The target is a DUF1351 domain-containing protein from Listeria: MQISAPKITLGSIEFNDFETIKASADILAAHIQKVEVTEDNVKESRALLSAVNKEVKELESQRIQIKKEMLKPYQLFERQVKEIVKVVKEADEAVRMQVRALEEEARDAKYNAIEELFMKRIQIYHFVHLFTARDFIQPEFLNKSYSMNKVETALVNWFTKIEDDLTAIDTMEHSAEILAEYQDTKSLAISVKLVQDRYERLEKNKAMTYNEQKKCALSRNI

The starting design is a 65-residue minibinder: MTKEQIRLLIAAVKAFFSAIYLGIELGRAIAANGDGDREAFRRIRRRIRQRRDEFFSNLEQIDRM

Here is the predicted structure of the unmutated complex.
């Protein structure tokens, strides 16, 4: 393989009279700034604004056209580079897809291993029918670097927490409703709060209905 | 500023910008000649005449004021 370099010849623009033209623009701008708009001259003042706008647009159009002209030799090179990049990117994407597929297979295999561990361990608990491995598994457990020993420790701690929470729920008022919420939330505090808020709303609604009935009775007596 | 002063200012604006447009076309002509692109040079020469006529027309308007 030979090293091949493109031949590059850079264009240039020299605006040699810029300082003189800028000075003339400054003088012109100073005269424009002296315009005081009156009812008597508003037509001419609008014509000035229109003329300035038209001329600025035309100069900008010329600048843009010069930019396009200077870039014209670059356009072929740009297409050729993009063609090379496309070939390499397409091949790279094929490899990336294979890497992702292999990683996904490894994560799926680990998920199944954790699921088997979960199903084996949960058999001795009375809540075996309430939860699945999906309820326990966190995304980081599936990483290659996260050991099965760490997963097993996390699982034991998770079961202990559930056992403690269920025992606490069993001692509480509205325990069946709290238990139903707990199956979704996996949080004792959240589940208790949800049920308490429900009953507070019911009592508030009863009080509001009673007050509405009392207002109606007072209106009829008057 | 009077209406007449503002009209003169409009003509000055047009003359100022049209001189720049003419200069740009002259720059294009120099580049085309250096490249030996005779068809481009002929197109640019037509545009030079157009911009020159615009510039001269703007100066003529000023002279009539």
């Amino acid at each position: 393989m030979q090293i091949s370099a493109p031949k590059i010849t850079l264009g240039s623009i020299e605006f040699n009279d810029f300082e003189t033209i800028k000075a003339s623009a400054d003088i012109l701008a100073a005269h424009i700034q002296k315009v005081e708009v009156t009812e008597d001259n508003v037509k001419e003042s609008r014509a000035l604004l229109s003329a300035v706008n038209k001329e600025v647009k035309e100069l900008e159009s010329q600048r843009i056209q010069i930019k396009k002209e200077m870039l014209k030799p670059y356009q072929l090179f740009e297409r050729q580079v993009k063609e090379i990049v496309k070939v390499v990117k397409e091949a790279d994407e094929a490899v990336r897809m294979q890497v992702r597929a292999l990683e996904e297979e490894a994560r799926d295999a680990k998920y199944n291993a954790i699921e088997e561990l979960f199903m084996k361990r949960i058999q001795i608990y009375h809540f075996v029918h309430l939860f699945t491995a999906r309820d326990f598994i966190q995304p980081e457990f599936l990483n290659k670097s996260y050991s099965m020993n760490k997963v097993e420790t996390a699982l034991v701690n998770w079961f202990t927490k559930i056992e403690d929470d269920l025992t606490a729920i069993d001692t509480m008022e509205h325990s069946a409703e709290i238990l139903a919420e707990y199956q979704d939330t996996k949080s004792l505090a959240i589940s208790v709060k949800l049920v308490q808020d429900r009953y507070e709303r019911l009592e508030k609604n009863k009080a509001m209905t009673y007050n509405e009935q009392k207002k109606c009775a007072l209106s009829r007596n008057i | 500023m009077t209406k007449e002063q503002i009209r003169l200012l409009i003509a000055a604006v047009k003359a100022f910008f049209s001189a720049i447009y003419l200069g740009i076309e002259l720059g294009r002509a120099i580049a085309a000649n250096g490249d030996g692109d005779r068809e481009a040079f002929r197109r640019i020469r037509r545009r030079i005449r157009q911009r020159r006529d615009e510039f001269f027309s703007n100066l003529e308007q000023i002279d009539r004021m």

The site is a largely helical surface with a hydrophobic strip formed by the target's Ile21, Leu28, Ile32, Leu48, Val52, Val56 and Leu59. Acidic residues border it, including Asp40, Glu44, Glu55, Glu58 and Glu69. The binder has two helices and lays the first along this strip.

All structures and binding effects here are computed, not measured in a laboratory. Each candidate is made from the best design so far, the incumbent, and compared with it.

## Candidate 1: K3D

Reversing the charge near the binder's N-terminus with K3D leaves the ranking about the same. Lys3 forms a salt bridge with the target's Asp40 and also rests against Asn41 and Glu44, while the shorter aspartate reaches only Glu44. That salt bridge appears to contribute little, as is common for ion pairs exposed to water. The starting design remains the incumbent.

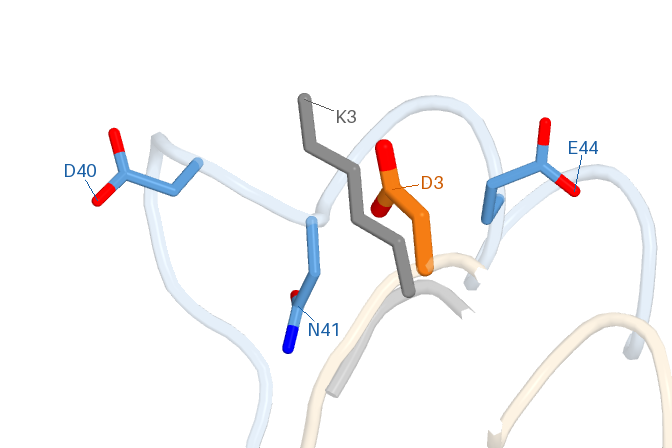
K3D, with the old side chain in gray, the new one in orange, and the target's Asp40, Asn41 and Glu44 in blue. Here and below, any dashes link polar atoms that lie close in one sampled model; the description keeps to bonds found in a majority of the models.

## Candidate 2: L9N and F16Y

Together, L9N and F16Y are predicted to weaken binding greatly, and neither is kept. On the first helix, Leu9 fits against the target's His31, Ile32 and Leu48, which asparagine only grazes. Tyr16 retains the contacts of Phe16 with the target's Ile21, Ser24, Ala25 and Leu28 and adds a hydrogen bond to the Ile21 backbone, but the binder's Ile20 loses touch with Ile21.

A small polar amide is a poor match for a hydrophobic patch, so L9N is a plausible cause, though the two effects cannot be separated here.

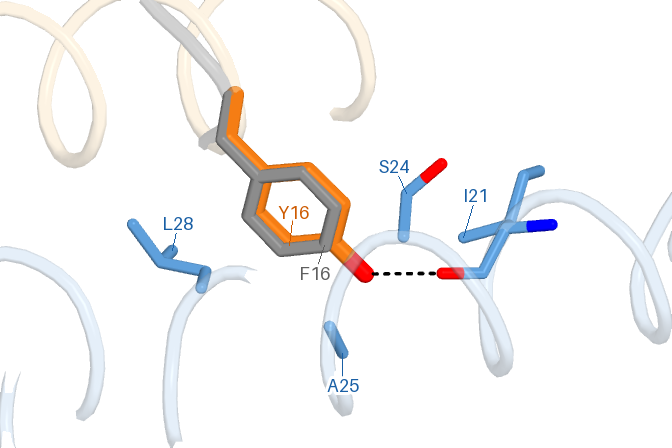
F16Y beside the target's Ile21, Ser24, Ala25 and Leu28.

## Candidate 3: R7K

The conservative swap R7K makes no appreciable difference to the score and is not adopted. Arg7, on the first helix, lies against the target's Glu44 and forms a salt bridge with it. Lysine keeps the contact and the positive charge without the bridge, suggesting that this particular pairing is dispensable.

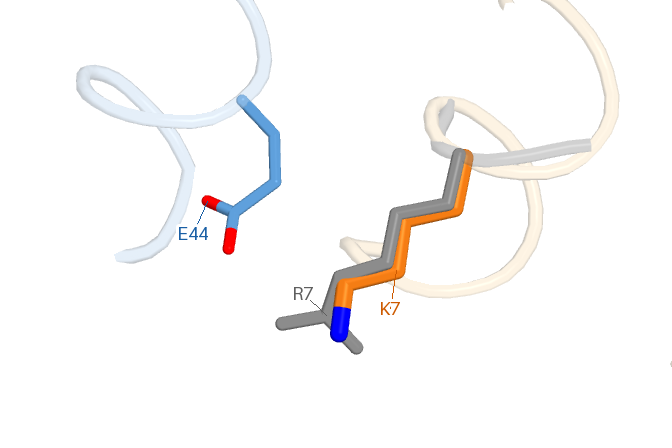
R7K next to the target's Glu44.

## Candidate 4: V13M

V13M ranks worse than the incumbent. Val13 sits in the middle of the binding face, against the target's Leu28 and Val52. Methionine touches both and extends to Ala51, but one turn along the binder helix, Phe17 loses its contact with the target's Val56. The longer side chain may crowd a spot that valine already fills, so valine stays.

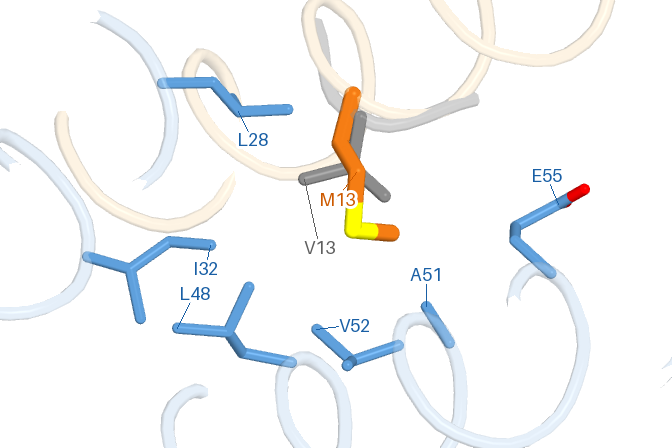
V13M among the target's Leu28, Ile32, Leu48, Ala51, Val52 and Glu55.

## Candidate 5: L26K

L26K is favored by the calculation. Position 26 lies late in the first helix, and neither leucine nor lysine makes a lasting contact with the target, so the contacts do not explain the gain. Lysine may suit a solvent-facing position better, or its charge may complement the acidic site from a distance. This candidate becomes the incumbent.

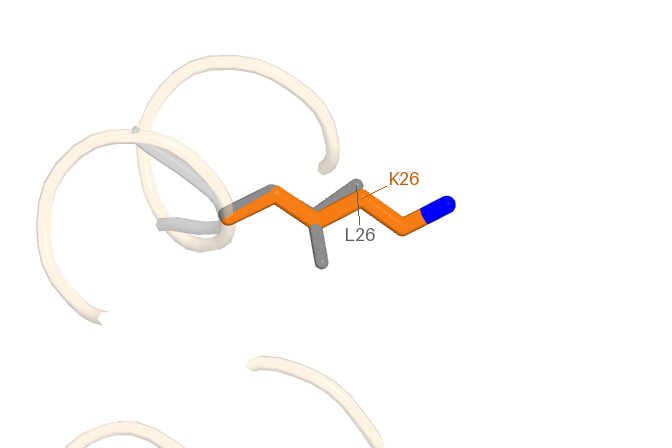
L26K, with no target residue near enough to show.

## Candidate 6: F41M

F41M, on the second helix, has an essentially neutral predicted effect. Neither the aromatic ring nor the more flexible methionine engages the target steadily. Elsewhere, the binder's Ile24 regains a contact with the target's Gln62 that the starting design also has, without a clear benefit. Phe41 is retained.

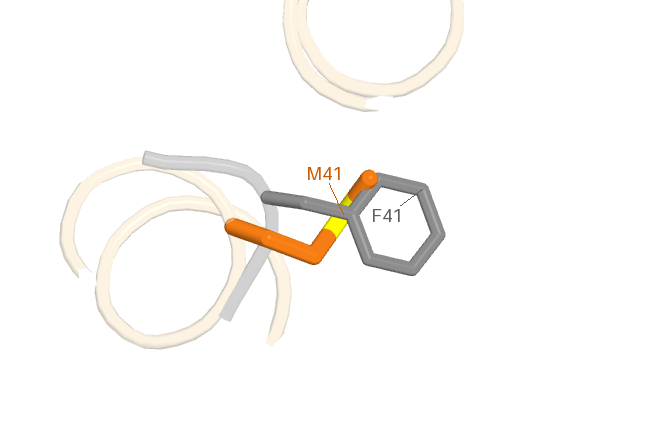
F41M on the binder, with no target residue in range.

## Candidate 7: A40K and I48T

The candidate carrying A40K and I48T is superior by the score. Both positions are on the second helix, without a steady target contact before or after, yet the interface shifts. The binder's Ile6, Ile24 and Arg28 pick up contacts with the target's Val35, Gln62 and Gln65, respectively. Meanwhile, Arg28 gives up its hydrogen bond to Gln62, and the binder's Lys3 and Arg51 lose their salt bridges to the target's Asp40 and Glu58.

The pair may let the binder settle a little differently, trading polar links for packing, but neither mutation can be credited alone. Both join L26K in the new incumbent.

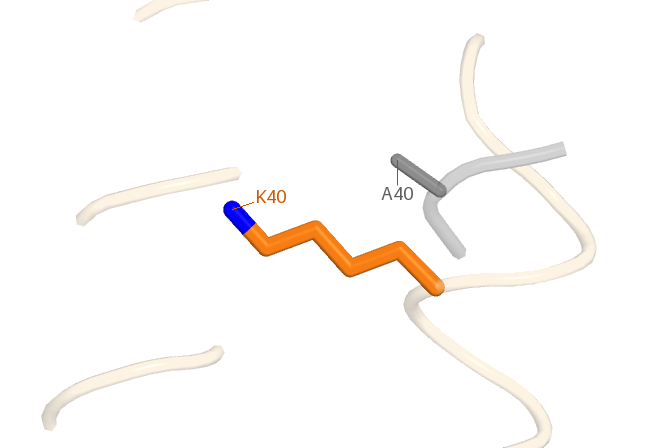
A40K, with the old binder overlaid on the new pose and no target residue close enough to draw.

## Candidate 8: I44L

I44L ranks far worse and is dropped. Neither isomer has a stable contact with the target from this second-helix position. On the first helix, however, Arg7 stops packing against the target's Glu44, and Arg28 against Gln65. These losses hardly explain so large a fall. One possibility is that moving the side chain's branch point disturbs how the binder's helices fit together.

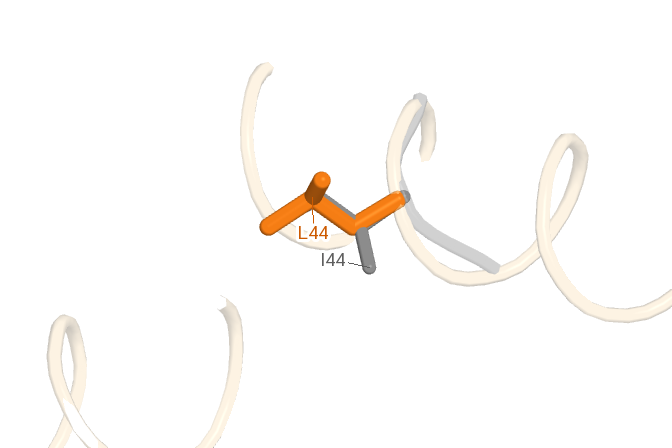
I44L, with no target residue nearby.

## Candidate 9: F16Y and Y21K

The predicted effect of combining F16Y with Y21K is negative. Tyr16 again keeps the phenylalanine's contacts and hydrogen bonds to the backbone of the target's Ile21. The binder's Tyr21 lies against the target's Glu58 and Leu59 and hydrogen bonds to both the side chain and backbone of Glu55. Lysine replaces this arrangement with salt bridges to Glu55 and Glu58, plus packing and a backbone hydrogen bond with Gln62. The binder's Ile20 and Arg28 also gain contacts with the target's Leu59 and Ile66.

Complementary charge may be a poor substitute for the tyrosine's ring and hydroxyl, although F16Y could share the cost. The incumbent stands.

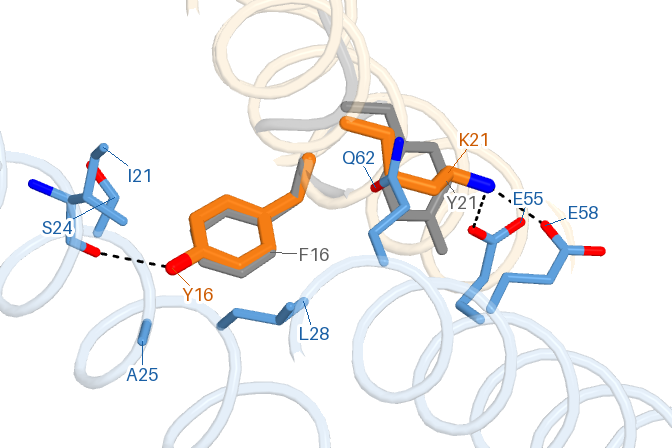
F16Y and Y21K with the target's Ile21, Ser24, Ala25, Leu28, Glu55, Glu58 and Gln62.

## Candidate 10: Y21F and E54R

Y21F with E54R is disfavored by the calculation, and both are set aside. Phe21 still rests on the target's Glu58 and Leu59 and also meets Gln62, but the hydrogen bonds to Glu55 disappear along with the hydroxyl. The binder's Arg28 recovers its hydrogen bond to Gln62. Position 54, on the second helix, has no consistent target partner with either charge.

Both replacements of Tyr21 are consistent with its Glu55 hydrogen bonds being valuable, but each comes with a second mutation, so this remains an inference.

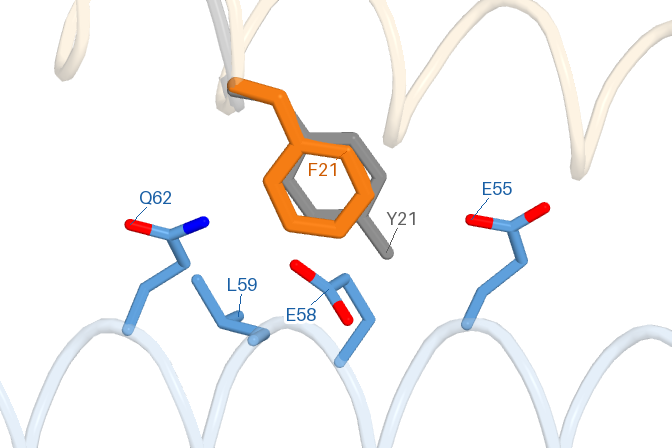
Y21F alongside the target's Glu55, Glu58, Leu59 and Gln62.

## Candidate 11: L9F

Enlarging Leu9 through L9F is predicted to weaken binding. Phenylalanine keeps the contacts with the target's His31, Ile32 and Leu48 and adds Leu28, while the binder's nearby Arg7 no longer packs against Glu44. The rigid ring may be too bulky for the helix to sit as before. Taken with the earlier asparagine, this suggests that both size and hydrophobicity matter here. Leucine stays.

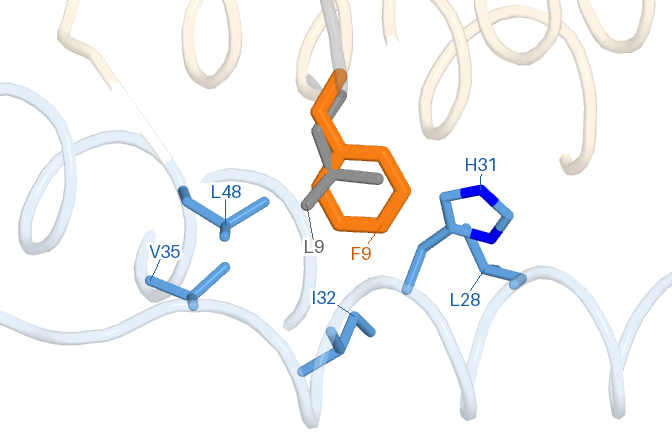
L9F amid the target's Leu28, His31, Ile32, Val35 and Leu48.

## Candidate 12: G23K

G23K is far inferior by the score and is not carried forward. Neither residue at this first-helix position holds a contact with the target, but changes spread widely. At one end of the interface, the binder's Arg28 gains a hydrogen bond to the target's Gln62 and a contact with Ile66, and its Lys40 reaches Glu69. Toward the other, the binder's Ile6 leaves the target's Val35, and its Phe55 leaves Ser24 and Leu28.

Glycine can let helices approach closely, so a long side chain here may push them apart or tilt the binder.

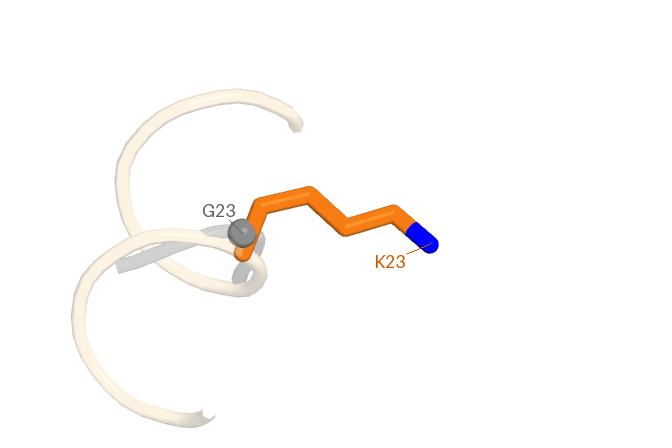
G23K, with no target residue close enough to appear.

## Candidate 13: E25N and D53R

With E25N and D53R, the design ranks worse, leaving the incumbent in place. The positions lie on the first and second helices, respectively, and neither has a steady target contact in either form. The binder's Arg28 gains a contact with the target's Ile66, which does not account for the decline. Both mutations make the binder more positive, so added positive charge does not appear to be a general recipe for this acidic site.

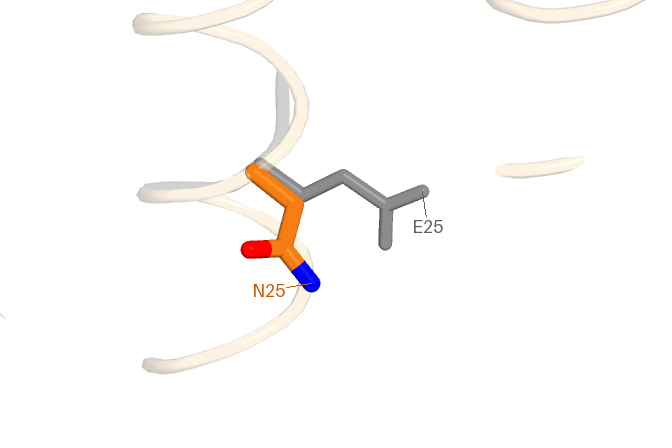
E25N on the binder, with no target residue in view.

## Candidate 14: R47K and R51Y

R47K and R51Y together score about level with the incumbent and are not kept. None of the old or new side chains at these second-helix positions engages the target consistently. Arg51 has already lost its salt bridge to the target's Glu58 in the incumbent, so tyrosine has no bridge to break. The binder's Arg28 loses contact with Gln65 at little apparent cost.

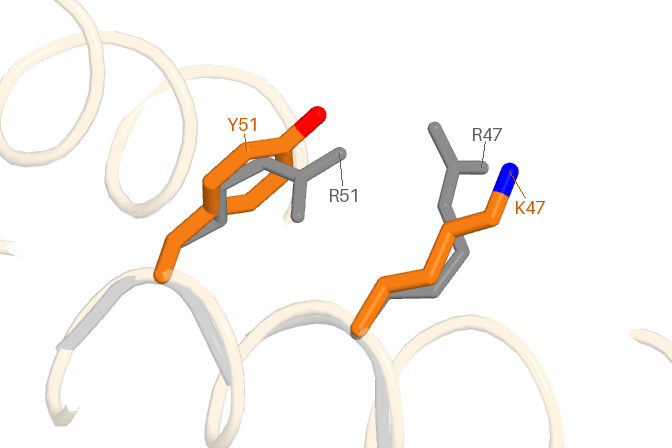
R47K and R51Y, with no target residue within drawing distance.

## Candidate 15: R51Y

R51Y alone also leaves the ranking essentially unchanged, which suggests that R47K is not masking a real effect in the pair. Tyr51 again finds no lasting partner on the target. The binder's Arg28 exchanges the target's Gln65 for Ile66, and Arg7 loses its packing against Glu44. The same losses accompany I44L, further evidence that they alone do not explain that large drop. Arg51 is retained.

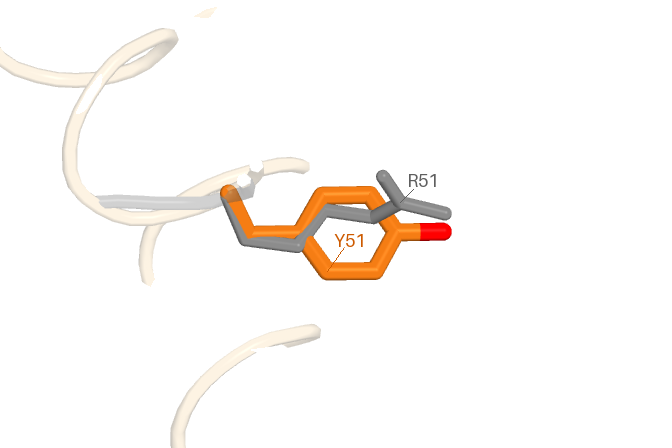
R51Y, with no target residue near enough to include.

## Candidate 16: I6Q

I6Q is disfavored by the calculation, so isoleucine stays. Early in the first helix, Ile6 nestles against the target's Val35, Asn41 and Glu44. Glutamine hydrogen bonds to the side chain and backbone of the target's Ser45 but gives up Val35. Its binder neighbors loosen too: Lys3 comes away from Asp40 and Asn41, and Arg7 stops packing on Glu44. The new hydrogen bonds probably fail to repay the lost packing and the cost of taking an amide out of water.

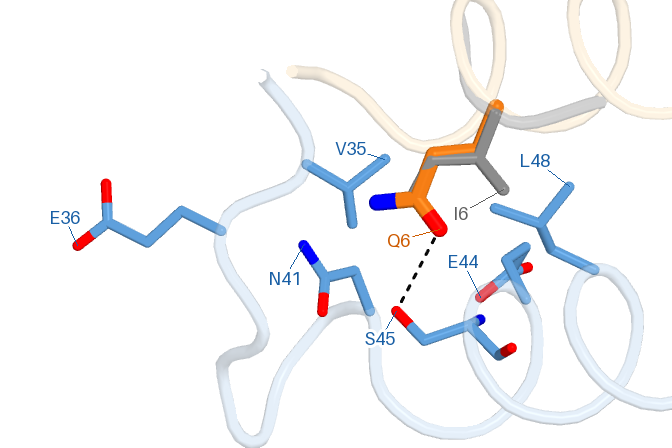
I6Q beside the target's Val35, Glu36, Asn41, Glu44, Ser45 and Leu48.

## The resulting design

The best design overall is candidate 7, which carries L26K, A40K and I48T: MTKEQIRLLIAAVKAFFSAIYLGIEKGRAIAANGDGDREKFRRIRRRTRQRRDEFFSNLEQIDRM

It ranks far better than the starting design, and its interface is predicted with confidence.

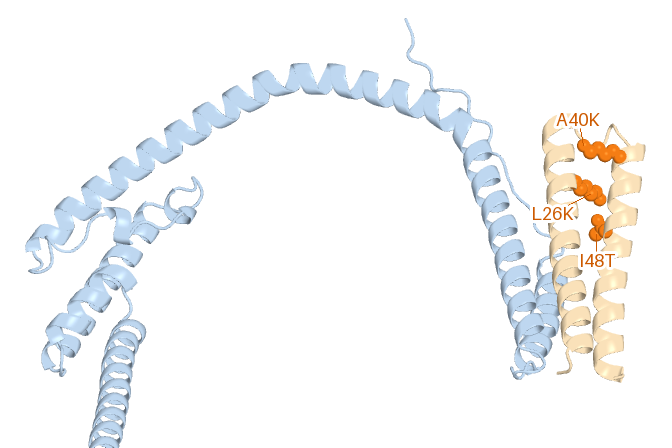
The final complex, with the target in pale blue, the binder in pale orange, and the side chains that differ from the start as orange spheres.

## What this target wants from a binder

The predictions favor a helix with closely fitted hydrophobic side chains along the target's nonpolar strip. The binder's Ile6, Leu9 and Val13 look best as aliphatic residues of their present size, since glutamine at 6, phenylalanine at 9 and methionine at 13 each rank worse despite making new contacts. Ile10, Phe16, Phe17, Ile20 and Ile24 complete that face. Of these, only Phe16 is varied, and tyrosine there appears only in disfavored pairs. From the second helix, Phe55 covers the target's Ser24 and Leu28, while the binder's Leu59 and Asp63 meet the target's His31.

At the acidic border, the predictions appear to favor tyrosine at binder position 21, with its ring against the target's Leu59 and its hydroxyl at Glu55. The binder's Arg28 pairs with Glu69, though its importance is untested, and the salt bridges from positions 3 and 7 each seem optional.

Away from the interface, the calculation favors lysine at 26 and the combination of lysine at 40 with threonine at 48. It also favors keeping Gly23 and Ile44, perhaps because they maintain the binder's own fold. The changes to avoid, on these predictions, are disturbing those two residues, adding bulk or polarity to the fitted hydrophobic face, and adding positive charge without regard to position.